Our target was a nuclear transport factor 2 family protein from Methylobacterium: MSHGQAHIQHGSARGEALVEAWNRSDRAYVVAQLADTVRLEAGRPKMPGSTSVFRLTTKAAFEAELAAFPGALPMFSIVGLFEGLNTICLVLEDTDGDALAVTIEMDDDGKIACIVSYREGAAEA

Our starting binder was a nanobody: QLQLVESGGGLVQAGGSMRLSCAASRNIKNYIMGWHRQAPGKQRELVAKIIGSTTDYADSVKGRFTISRDNTKNTVYLQMNSLKVEDTAVYYCAAFKSIIDPEYWGQGTQVTVSS

The two are predicted to dock like this:
Amino acid sequence: MSHGQAHIQHGSARGEALVEAWNRSDRAYVVAQLADTVRLEAGRPKMPGSTSVFRLTTKAAFEAELAAFPGALPMFSIVGLFEGLNTICLVLEDTDGDALAVTIEMDDDGKIACIVSYREGAAEA
Amino acid sequence: QLQLVESGGGLVQAGGSMRLSCAASRNIKNYIMGWHRQAPGKQRELVAKIIGSTTDYADSVKGRFTISRDNTKNTVYLQMNSLKVEDTAVYYCAAFKSIIDPEYWGQGTQVTVSS
């Protein structure tokens, strides 16, 4: 076991269900979890002089982007999972072995209101 | 880390044509690739994107601009025809692996359309 990773809880976690649905390309399940006004912020740092705030700002926009994506969605394995009161934090690994960190915040109705993602670099300089 | 470098911008007269190129430092076959632009005092807007062989365009450029990719050269192109003064902007190449991924951005290339 070369990894030795701390794995904070398992099984019935909402984060696991979400990743499993994503991995089987269940777009409907993913969209059903979103608030109508969900915000997706992806990428850091923003370009100097940019006025961008969020890449996607509605459930409808998110649904349209998922529908436009051809074929199976890119698959992830869970490297780490933390769940707070209204927050899910995921560390995912894609099929290239690259890490993707995702923070998910829910609203008072239990719908996903905000998603923030970061790509960790493959190398430290 | 994926690096993107735009080229091909410059000065062009209205009605003219120009092709922008975006060279990527890695294989882009499985990336969603796009072009955005930002005119002075305006918000950055999506111009075109390509997912596999599927393309999508902003209404303001449909029929005039064509996005394409050459995966063997890790390059994405934006062919801009029938250019208008309002197309003047800094054009940025963008890439991401999925809808939830961070975007990678180039530094931009200036396109100036003179009347």

Numbering runs sequentially along each chain, not by an antibody scheme. Every structure and outcome here was computed, and none was measured.

At the site, the nanobody's CDR3 loop set I99 and I100 against a hydrophobic patch that included target W22, F62, L66 and F76. Nearby, the target offered acidic side chains: E65 and a cluster of D94, D96 and D98.

The first candidate, I99E in CDR3, had essentially no predicted effect on binding. The glutamate gave up packing on target F62 and sat near the like-charged E65, but gained a salt bridge to target R55, which may have compensated. The start remained the working design.

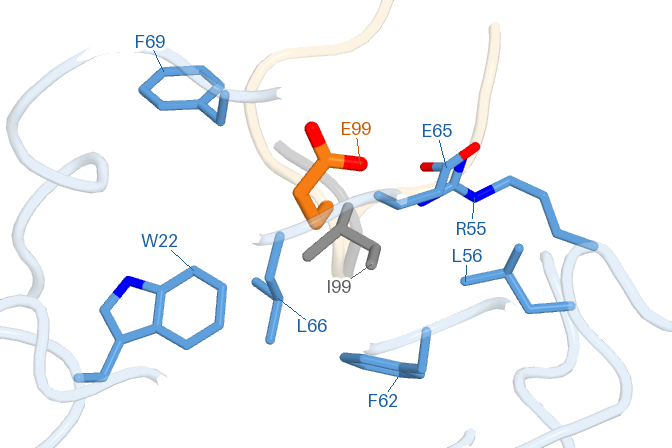
I99E near target R55, F62 and E65, with the old side chain gray, the new one orange and target residues blue. The close-ups each come from a single predicted structure, whose polar contacts are dashed; the text goes by what most predictions agree on, which may be fewer bonds.

Carrying Y104P in CDR3, the binder formed a far weaker predicted interaction than the working design. The tyrosine had only grazed target R119, and the variant could not be placed reliably. Perhaps proline distorted the backbone at the end of the loop.

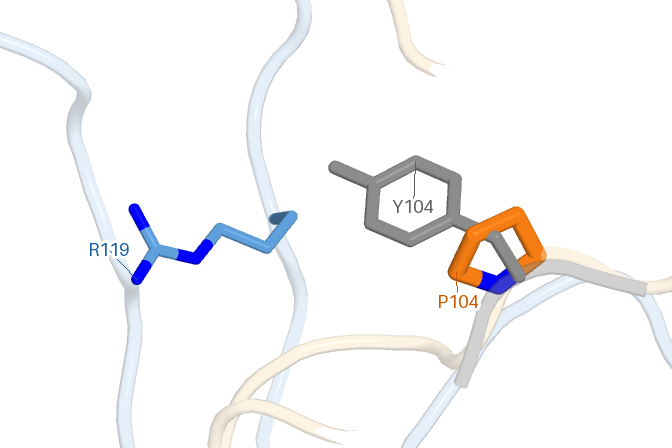
Y104P laid onto the earlier pose, beside target R119.

The model suggested that I99D left affinity far lower than before. Isoleucine had rested against target F62, E65 and L66, whereas aspartate gave no dependable pose. Being shorter than the tolerated glutamate, it may have held its charge too close to that hydrophobic and acidic surface.

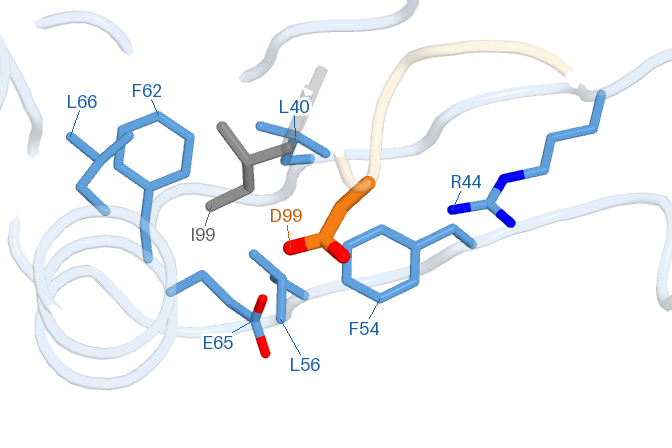
I99D among target F62, E65 and L66.

In the F96R candidate, the modelled bond with the target was stronger than in the working design. This CDR3 position exchanged packing on target R55 for contact with F54 and a salt bridge to E65, a plausible fit for arginine's long stem and positive tip. F96R was carried forward.

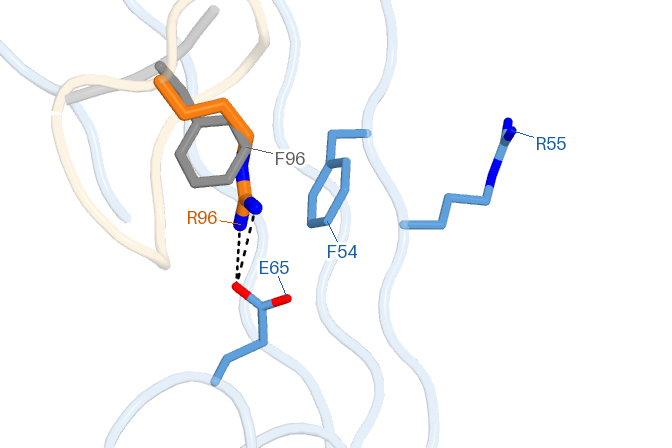
F96R with target F54, R55 and E65.

At the same position, R96I was predicted to be about neutral. The pose shifted, isoleucine leaned on target R55, and binder I99 regained a backbone hydrogen bond to that residue. The bridge to target E65 was apparently replaceable, though the working design kept arginine.

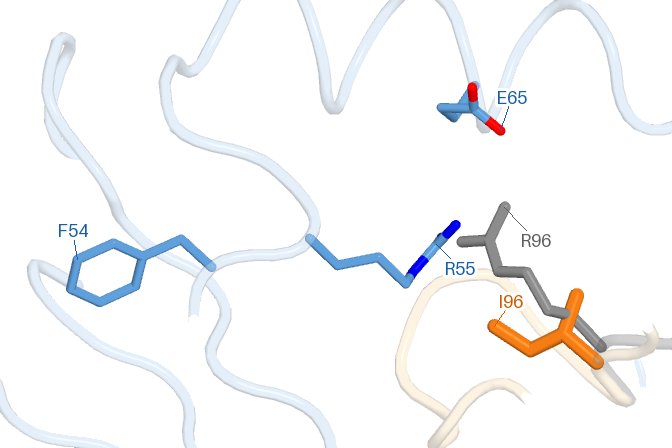
R96I with target F54, R55 and E65.

With E103I in CDR3, the computed interaction roughly matched that of the working design. Glutamate had hardly engaged the target, while isoleucine lay against target F54 and formed a hydrogen bond with S52, backbone to backbone. The extra contacts brought no clear benefit, and the mutation was set aside.

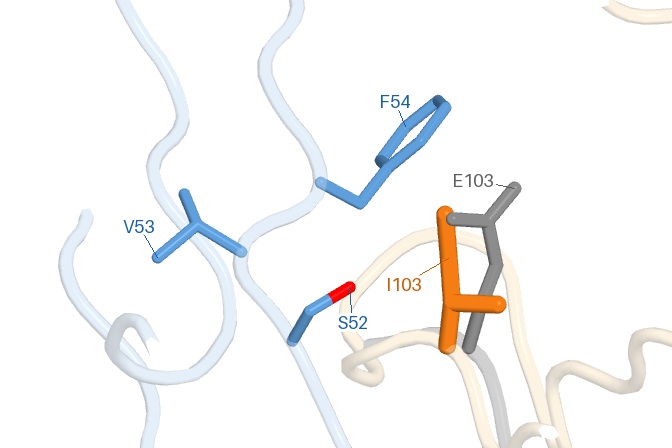
E103I beside target S52, V53 and F54.

According to the model, P102H in CDR3 lowered affinity. Proline had nestled against target A42, G43, R44 and R119, and histidine kept only G43 and R119. Binder R96 also lost its salt bridge. The larger ring probably fitted this spot less well.

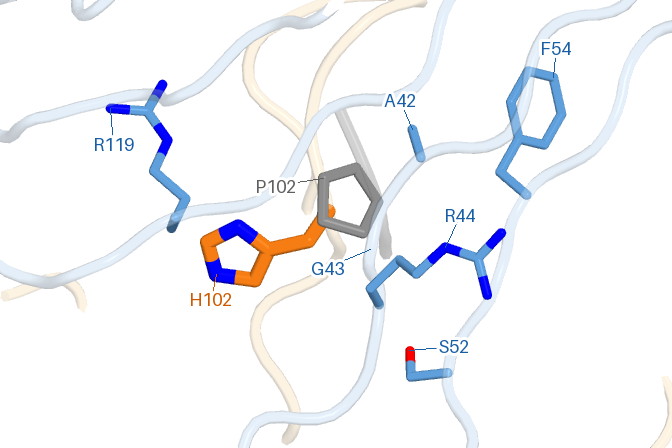
P102H near target A42, G43, R44 and R119.

In the E103P candidate, predicted binding was stronger than in the working design. Proline replaced the loosely engaged glutamate and packed against target F54, while the binder's framework gained contacts with target T51 and S52. Isoleucine had also reached F54, so the benefit may have come from proline's backbone constraint. E103P was kept.

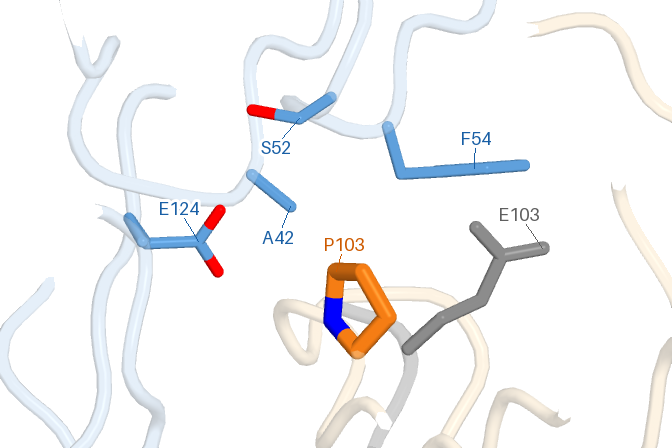
E103P near target A42, S52 and F54.

D101N, also in CDR3, was computed to be favorable. Aspartate had touched target L100 and formed a salt bridge with R119, whereas asparagine made only glancing contacts. Its neighbors gained, however: binder S98 reached target W22, and binder P102 reached target L100 and S117. Better seating of the loop may have outweighed the lost bridge. D101N joined the working design.

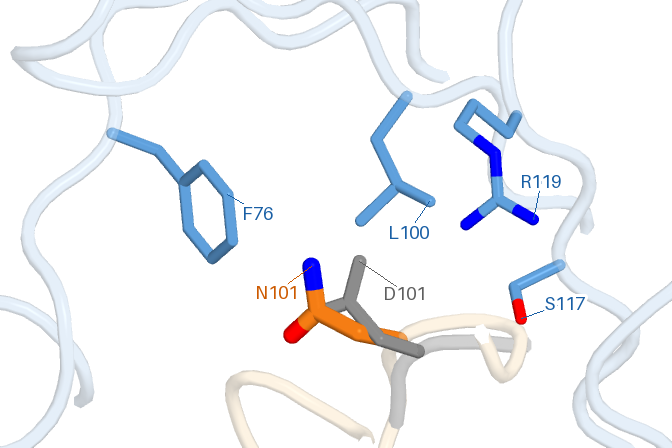
D101N among target F76, L100, S117 and R119.

Carrying I32E in CDR1, the binder had a predicted interaction about equal to the working design's. Both side chains lay against target F69. Glutamate brought a like charge near target E65, possibly offset by new CDR1 contacts with target D96 and D98. Isoleucine stayed.

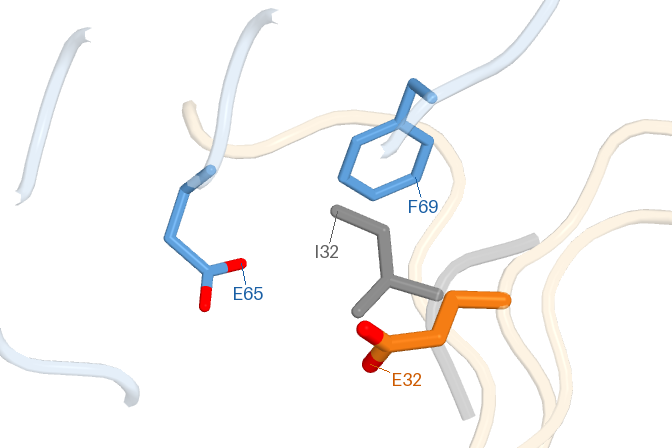
I32E beside target E65 and F69.

The model suggested that P103L left affinity about where it was. Leucine preserved both the packing on target F54 and a backbone hydrogen bond to target R119. Proline stayed, but its rigidity was evidently not required, at least with D101N present.

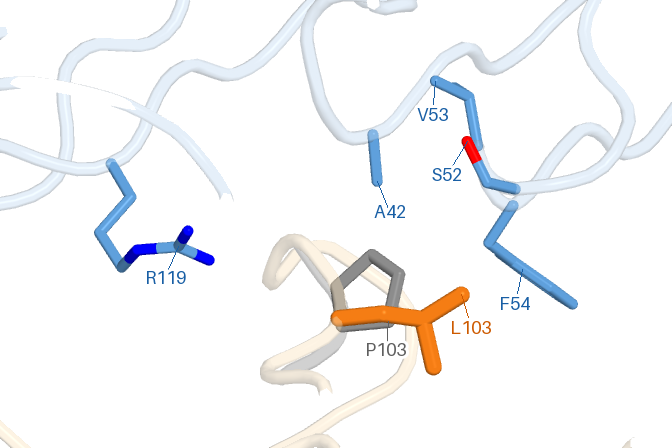
P103L near target S52, F54 and R119.

In the N101L candidate, the modelled bond was far weaker than in the working design. Leucine pressed on target F76 and L100, which asparagine had merely brushed, while the binder's CDR2 lost contacts with target E65 and A68. Hydrophobic bulk here may have unsettled the fit elsewhere.

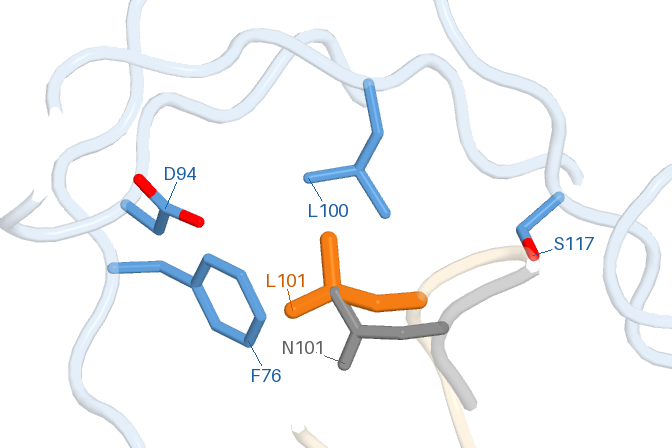
N101L among target F76, D94, L100 and S117.

G52I in CDR2 was predicted to be unfavorable. Glycine had skimmed target A68 and P70, and isoleucine settled against P70. But binder I51 and R96 lost interactions with target E65, and binder T54 left target A68, which likely cost more than the new packing earned.

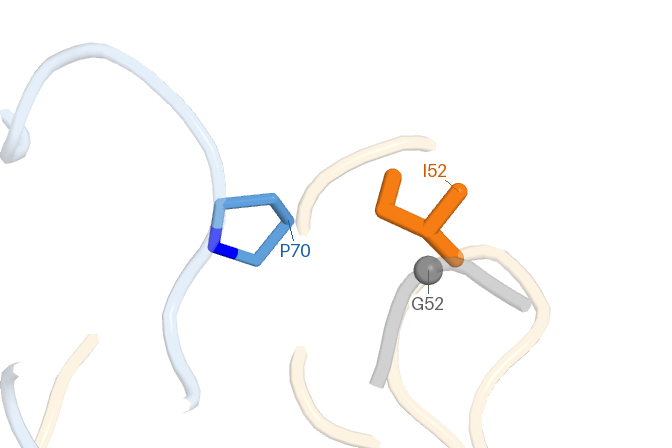
G52I beside target P70, with the old binder laid onto the new pose.

With I99V, the binder formed a stronger computed interaction than the working design. Valine retained target W22, F62, E65 and L66 and no longer reached L56. The smaller side chain may have sat more comfortably, though the contacts alone did not explain the gain. I99V was adopted.

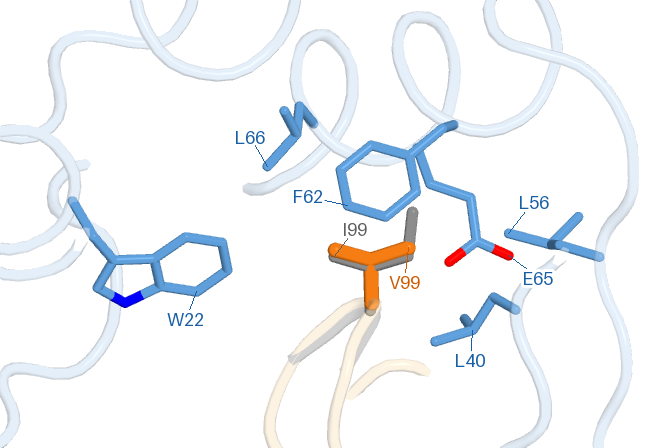
I99V among target W22, L56, F62, E65 and L66.

In the model, K29R in CDR1 left affinity essentially unchanged. Neither side chain held a lasting contact with the target, and both were positive, so little differed at the interface. Lysine was retained.

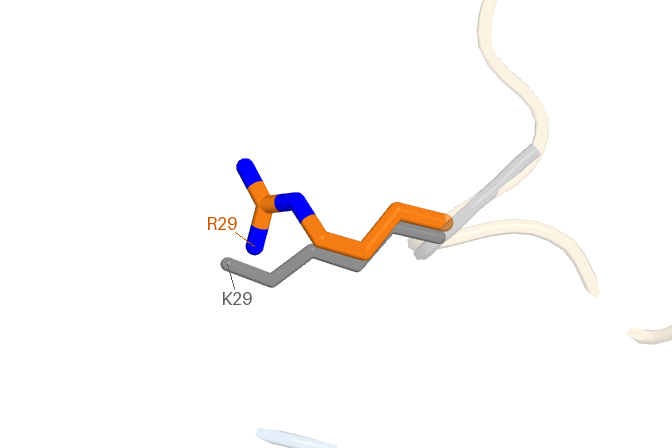
K29R, with no target residue close enough to draw.

In the P102L candidate, binding was expected to be weaker than in the working design. Leucine kept the backbone hydrogen bond to target R119 but lost G43 and L100, and binder W105 came away from target S52. As with histidine, a larger side chain seemed a poor substitute for proline's compact ring.

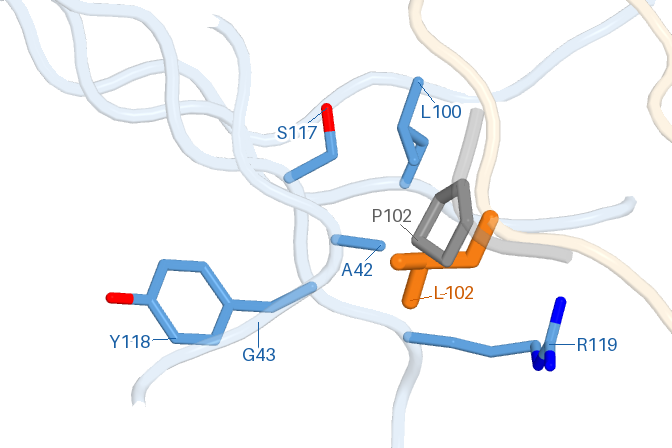
P102L near target A42, G43, L100 and R119.

The best design overall carried F96R+I99V+D101N+E103P and was predicted to bind far better than the start, with a confidently modelled interface: QLQLVESGGGLVQAGGSMRLSCAASRNIKNYIMGWHRQAPGKQRELVAKIIGSTTDYADSVKGRFTISRDNTKNTVYLQMNSLKVEDTAVYYCAARKSVINPPYWGQGTQVTVSS

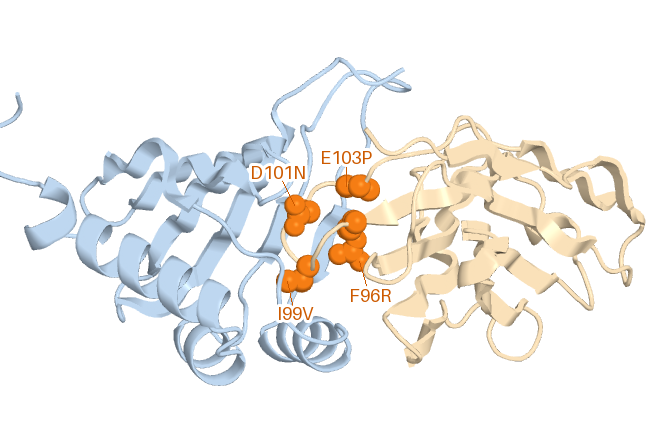
The final complex, with the target pale blue, the binder pale orange and the mutated side chains as orange spheres.

So what did this target want? The predictions favored an interface carried by CDR3, with a small hydrophobic V99 and its neighbor I100 on the patch around target W22 and F62, and a compact P102 against target S117 to R119. Binder K97 met the aspartate cluster, while K49 and R96 paired with target E65, although isoleucine served about as well at 96. Binder I32 and I51 added support on target F69.

At binder position 101, the predictions preferred small, neutral asparagine to aspartate, and at 103, proline or leucine against target F54. They argued most strongly against aspartate at 99, leucine at 101 and proline at 104, and also against the bulkier replacements tried at 52 and 102. Throughout, the fit of the loops as a whole appeared to matter more than any single added contact.